# Mutational analysis of a nanobody designed against CutA

The binder covers a mostly helical surface of the divalent-cation tolerance protein CutA from Betaproteobacteria. Lysine, arginine and glutamate side chains share this surface with exposed methionine and leucine.

Target sequence: MNPILIITNMPDKMRALTLAEKLISKRLAACVNVQAECTSVYRWQDKIETTREVPIFIKTLAQHYIQVEKAIKAAHPDELPEIITVPISGGLPAYLRWIADETLILDKK

Starting nanobody (VHH): EVQLVESGGGLVQAGESLRLSCAASGSPVSENAVGWYRQPPGKQREGVAAILRNGYIDYAESVKGRFAISKANAKNTVYLQMNSLRPEDTAVYYCKVDVDLDDYWGQGTQVTVSS

Predicted starting complex, target first:
Amino acid sequence: MNPILIITNMPDKMRALTLAEKLISKRLAACVNVQAECTSVYRWQDKIETTREVPIFIKTLAQHYIQVEKAIKAAHPDELPEIITVPISGGLPAYLRWIADETLILDKK
Amino acid sequence: EVQLVESGGGLVQAGESLRLSCAASGSPVSENAVGWYRQPPGKQREGVAAILRNGYIDYAESVKGRFAISKANAKNTVYLQMNSLRPEDTAVYYCKVDVDLDDYWGQGTQVTVSS
Repeated sequence: MNPILIITNMPDKMRALTLAEKLISKRLAACVNVQAECTSVYRWQDKIETTREVPIFIKTLAQHYIQVEKAIKAAHPDELPEIITVPISGGLPAYLRWIADETLILDKK
Repeated sequence: EVQLVESGGGLVQAGESLRLSCAASGSPVSENAVGWYRQPPGKQREGVAAILRNGYIDYAESVKGRFAISKANAKNTVYLQMNSLRPEDTAVYYCKVDVDLDDYWGQGTQVTVSS
């Protein structure tokens, strides 16, 4: 199993919460941490922007990345949402096993 | 096909109440997360209230204590009760239903609150 952390920022808490619930209900993630609002500073179209966003941490397996990406893009208003992955190089073995167990998707055919 | 139709908007004075309705078809609101969003003039659409599939309800801080989201599963309808309305609540209000990995939006209903 290849556990990963997917990080994305939603424009508000409501979108973050509904995306989190959707990912859990579809077993595309084992846990989604909806963080406190942050201030993002970045360059966009040659301007320095300052915005408020809600980061979320999505704990899942690498095999689910494509489906999670699709869900984020569908829920995110921006054309280029921030979506990055971080490999989980280790952790409590029972917790890592729990991530795999909760994201087990059986063939529906 | 999932379709959402909002109604109940209008012009009201500050301090008054409105109740918005969102009639859904093509998917049951009982099985999906539902929510209300608004777009104030010249601003981006923002979240107002949501009900998750497990019944968890959350509100934007600016509307807590004044607005109440609910749903009537038998009528396949989502409601937003808006009390103690303020001019800053003026916006187009949109219903959203999350079906599978997709979001579905209504066409919006205008709420205008005069001082």

Numbering is sequential along each chain and follows no antibody scheme. The site runs from the target's Asp12 to Leu28, with Ala71, Ala74 and Ala75 alongside. All structures and binding effects described here are calculated, and would have to be confirmed by experiment. Each mutant is made from, and compared with, the best design so far, called the incumbent.

## D58K

D58K, in CDR2, is predicted to be severely damaging. The binder's Asp58 forms a salt bridge with the target's Lys13 and rests against Leu17, whereas the mutant cannot be placed reliably. Lysine would turn an attraction into a repulsion, which probably accounts for the result.

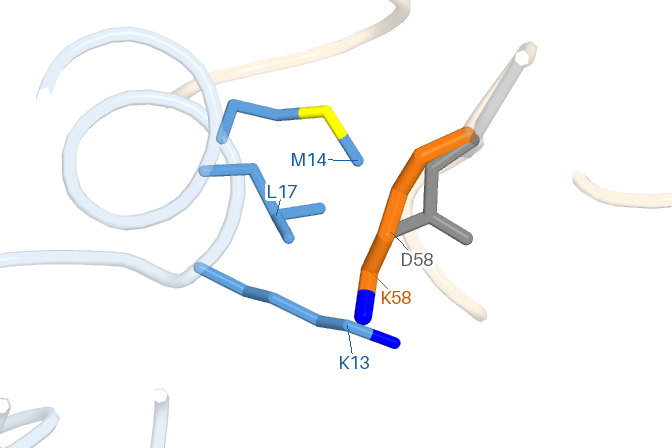
D58K is overlaid on the earlier pose near the target's Lys13, Met14 and Leu17, with the old side chain gray, the new one orange and target residues blue. The close-ups each come from a single predicted structure, whose polar contacts are dashed; the text counts only contacts that most of the models share.

## Y59L

The calculation disfavors Y59L, also in CDR2. Tyr59 only grazes the target's Met14, yet the leucine mutant has no dependable binding geometry. So marginal a contact does not explain the loss.

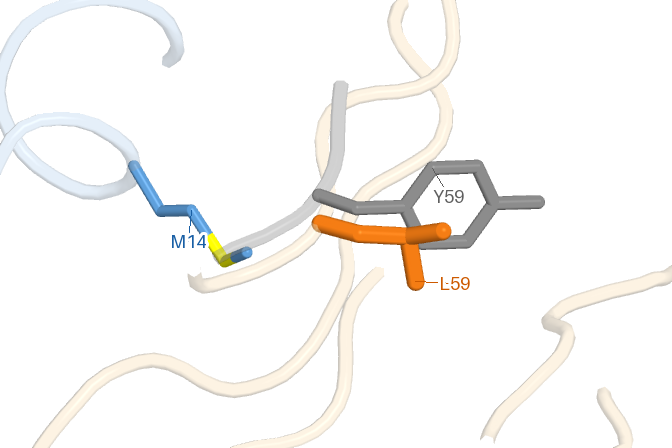
Y59L is shown beside the target's Met14.

## A50V

A50V ranks far better and becomes the incumbent. Both alanine and valine at this CDR2 position lie against the target's Met14, but the added methyl groups plausibly fill the space more snugly. Elsewhere, the backbone of the binder's Gly47 gains a hydrogen bond to Asp12, and its Leu52 reaches Leu17. An unfavorable approach between the binder's Arg45 and the target's Arg15 disappears, although another arises between the binder's Lys64 and Lys13.

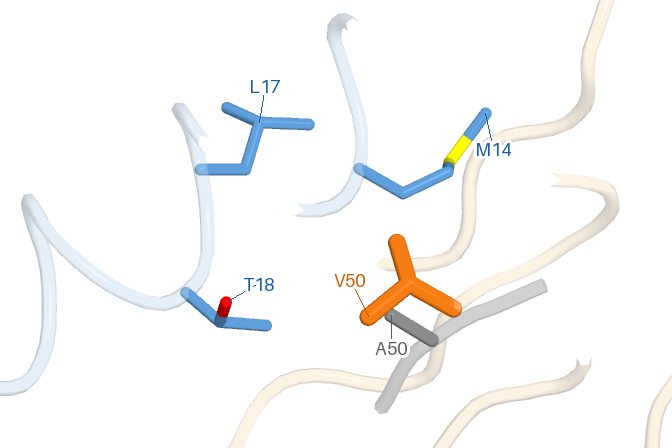
A50V is shown with the target's Met14, Leu17 and Thr18.

## D98E

In CDR3, D98E is strongly disfavored. The incumbent's Asp98 sits against the target's Thr18 and Lys22 and forms a salt bridge with the latter. With glutamate, the modelled complex becomes uncertain. Since the charge is unchanged, the extra methylene is the likely difficulty.

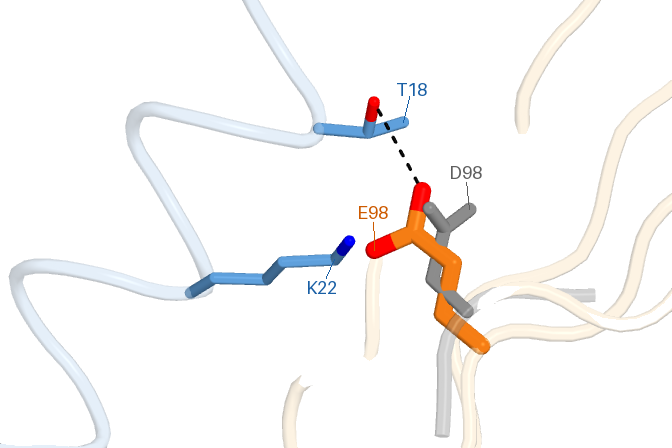
D98E is shown with the target's Thr18 and Lys22.

## D102Y

D102Y ranks worse than the incumbent. Aspartate and tyrosine alike only brush the target's Lys22 from this CDR3 position. The binder's Asp58 gains contact with Lys13 and the Lys64 repulsion goes, but Asp98 loses its Thr18 contact and its salt bridge to Lys22. The cost therefore seems indirect, arising elsewhere in the loop.

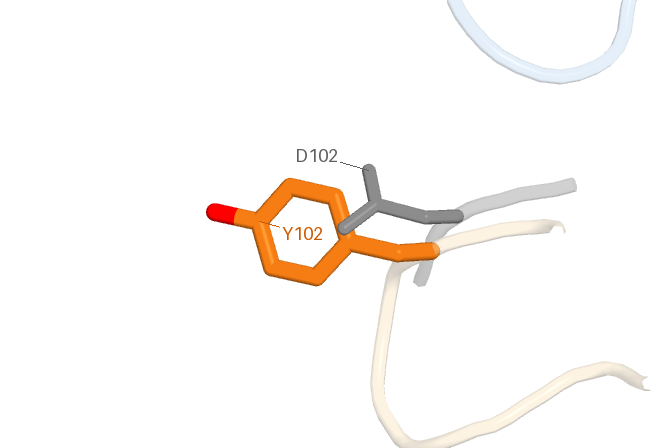
D102Y is shown with no target residue near enough to be drawn.

## L101Y

The CDR3 mutation L101Y is predicted to be highly damaging. Leu101 nestles against the target's Lys26 and Leu28, and no trustworthy arrangement emerges with tyrosine. A long, rigid ring with a polar tip may not fit where the aliphatic side chain does.

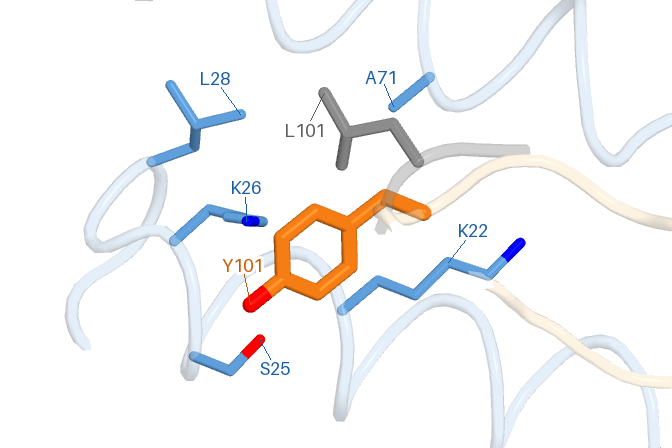
L101Y is overlaid on the earlier pose among the target's Lys22, Ser25, Lys26, Leu28 and Ala71.

## Y59R

Y59R is disfavored by the calculation. Tyr59 skims the target's Lys13 and Met14, and arginine skims only Met14. Although the Lys64 repulsion is relieved, the binder's Tyr37 loses Met14 and its Gly47 loses the hydrogen bond to Asp12. As leucine also fares poorly, the tyrosine may support the surrounding binder surface more than it engages the target.

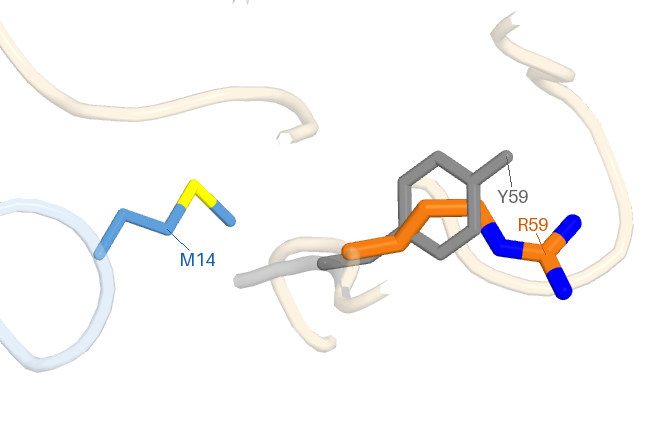
Y59R is shown beside the target's Met14.

## V50W

V50W ranks far worse. Valine lies directly against the target's Met14, and with tryptophan the docking is no longer well defined. The indole is probably too large for this part of the interface.

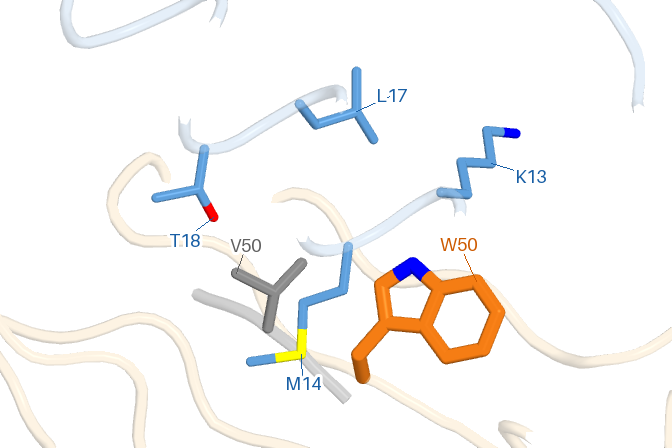
V50W is shown with the target's Lys13, Met14, Leu17 and Thr18.

## L101V

L101V is predicted to be damaging. Where leucine packs against the target's Lys26 and Leu28, the shorter valine makes only glancing contact with Lys22 and Lys26. The binder's Asp58 gains contact with Lys13, but its Lys96 loses a hydrogen bond to Thr18, and Asp98 loses both its Thr18 contact and its Lys22 salt bridge. Taken with L101Y, this suggests that leucine's reach and shape help to seat CDR3.

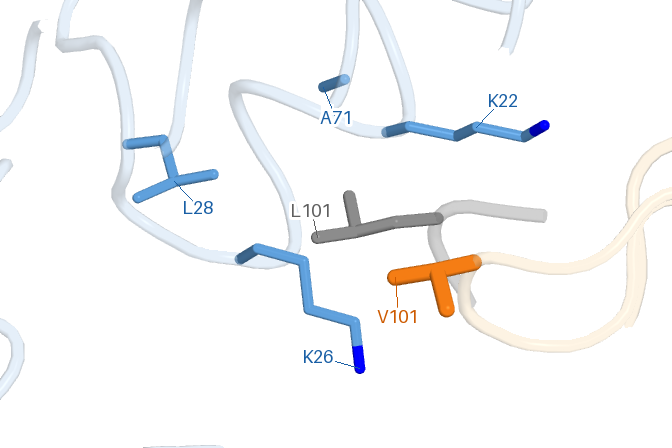
L101V is shown with the target's Lys22, Lys26, Leu28 and Ala71.

## D58E

The calculation favors D58E, making A50V/D58E the incumbent. Glutamate keeps aspartate's salt bridge to the target's Lys13 and its contact with Leu17, while adding packing against Lys13 and Met14. The binder's Lys64 also no longer crowds Lys13. The longer side chain appears to supply nonpolar contact while preserving the charge pair that D58K would break.

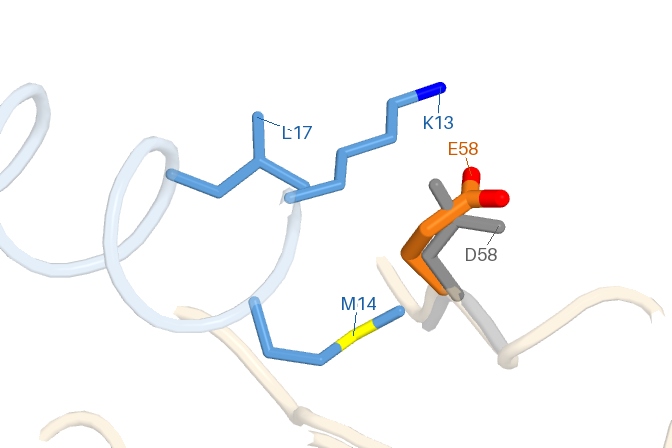
D58E is shown with the target's Lys13, Met14 and Leu17.

## D98E in the A50V/D58E background

On the new incumbent, D98E again ranks far worse. Glutamate retains the contacts with the target's Thr18 and Lys22, including the salt bridge, and adds a hydrogen bond to Thr18. However, the binder's Lys96 loses its own bond to Thr18, and Leu101 parts from Leu28. The extra length apparently displaces neighboring interactions, so a new hydrogen bond need not be a net gain.

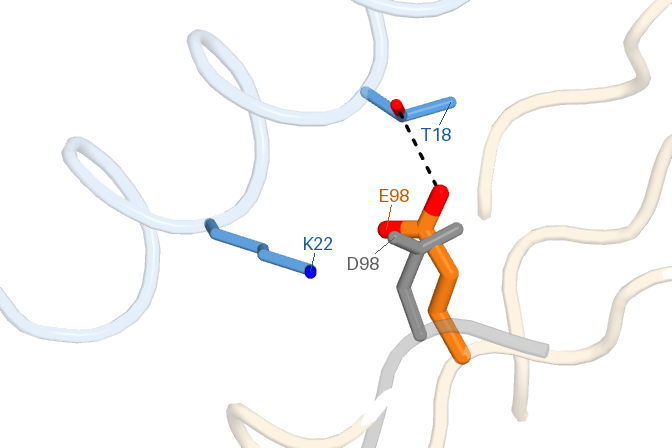
D98E is shown in this background with the target's Thr18 and Lys22.

## D103E

D103E, in CDR3, is predicted to be tolerated but offers no clear gain, so Asp103 stays. Its salt bridge to the target's Lys22 gives way to faint contacts with Lys22, Ala74 and Ala75. The binder's Arg45 also trades a backbone hydrogen bond with Arg15 for a like-charge approach. These losses do not explain the unchanged rank, but they suggest that this salt bridge is dispensable.

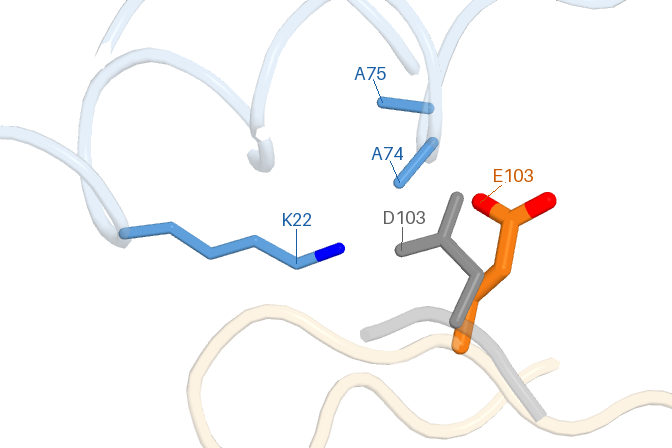
D103E is shown with the target's Lys22, Ala74 and Ala75.

## V50L

V50L is heavily disfavored. Leucine keeps valine's contact with the target's Met14 and extends to Leu17, but the binder's Tyr37 loses Met14 and Arg15, and Gly47 loses its bond to Asp12. The larger side chain probably props the framework away from the target. Across the variants at position 50, alanine seems too small, and leucine and tryptophan too large.

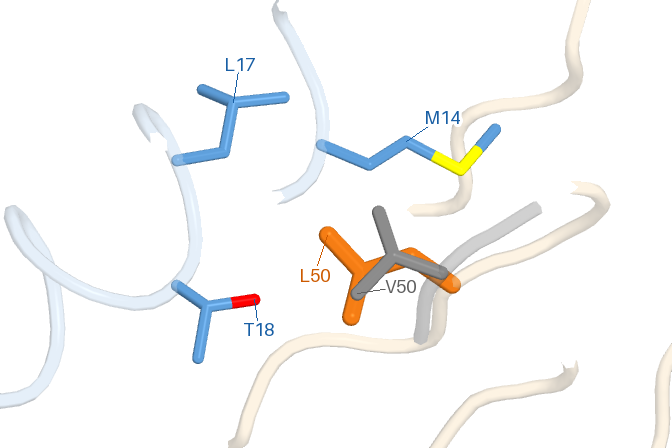
V50L is shown with the target's Met14, Leu17 and Thr18.

## L52R

L52R, in CDR2, is predicted to be very damaging. Leu52 covers the target's Leu17, Thr18 and Glu21, whereas the arginine mutant finds no convincing placement. Although arginine could in principle pair with Glu21, it would put a long, charged side chain on a patch that seems to need nonpolar packing.

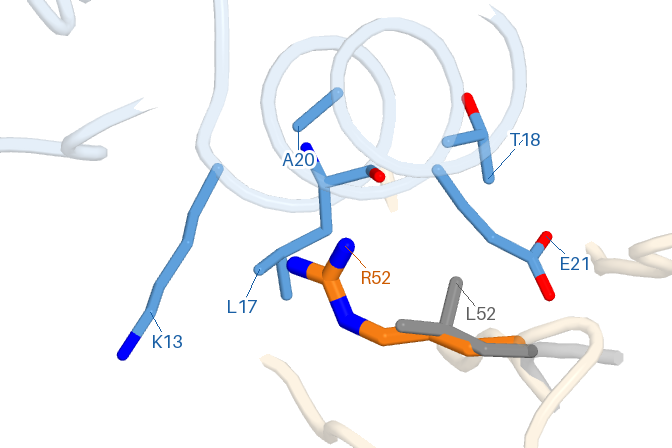
L52R is overlaid on the earlier pose near the target's Lys13, Leu17, Thr18, Ala20 and Glu21.

## R53A

R53A is predicted to be advantageous and joins the incumbent. In CDR2, Arg53 lies against the target's Glu21 and hydrogen-bonds to Ser25, though its starting salt bridge to Glu21 is already absent. Alanine gives up these contacts but keeps the backbone hydrogen bond to Glu21, while the binder's Ala33 in CDR1 gains contact with Thr18. Removing a bulky cation may let the loops settle closer to this lysine-rich surface.

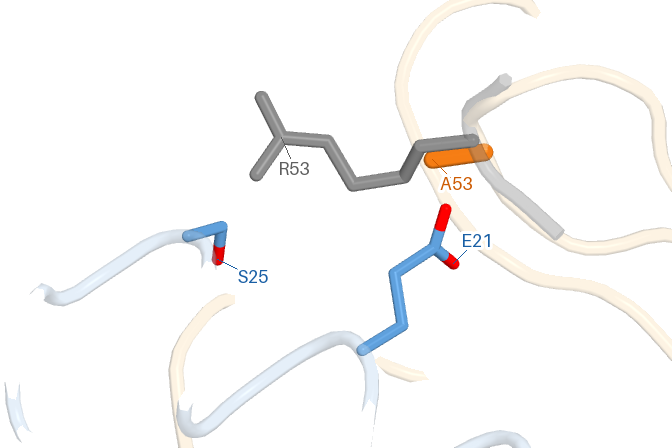
R53A is shown with the target's Glu21 and Ser25.

## D100Q

D100Q ranks about level with the incumbent and is not adopted. In CDR3, Asp100 packs against the target's Lys26 and forms a salt bridge with it, while glutamine makes a hydrogen bond instead. A neutral polar partner appears sufficient here.

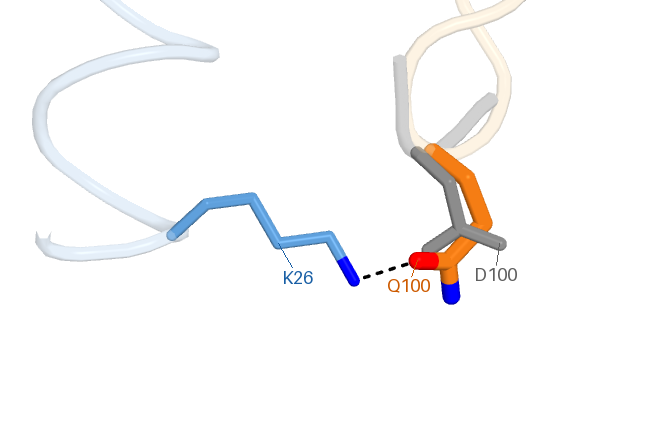
D100Q is shown with the target's Lys26.

## The resulting design

The best design overall is A50V/R53A/D58E, which ranks far better than the starting nanobody and has a confidently predicted interface.

Final sequence: EVQLVESGGGLVQAGESLRLSCAASGSPVSENAVGWYRQPPGKQREGVAVILANGYIEYAESVKGRFAISKANAKNTVYLQMNSLRPEDTAVYYCKVDVDLDDYWGQGTQVTVSS

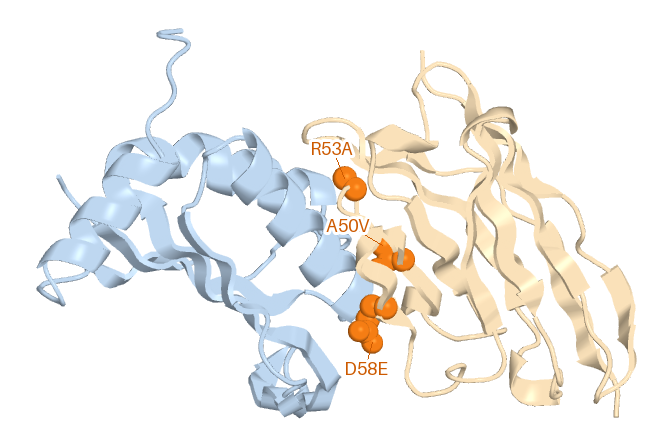
The final complex is shown with the target pale blue, the binder pale orange and the side chains that differ from the start as orange spheres.

## What the target wants from a binder

Around the target's Met14, Leu17 and Thr18, the predictions favor closely fitted nonpolar side chains: valine at binder position 50 and leucine at 52, with Tyr37 resting on Met14 and Arg15. Position 58 does best with glutamate, which pairs with Lys13 and packs alongside it. Alanine is preferred to arginine at 53, where the backbone bonds to Glu21.

In CDR3, the predictions favor the short Asp98 against Lys22, Lys96 bonded to Thr18, and Leu101 against Lys26 and Leu28. Positions 100 and 103 accept the conservative polar replacements tried.

The calculations argue against positive charge at 52 or 58, side chains larger than valine at 50, a longer acid at 98, and a shorter or aromatic residue at 101. They also favor keeping Tyr59 and Asp102, even though these make little direct contact with the target.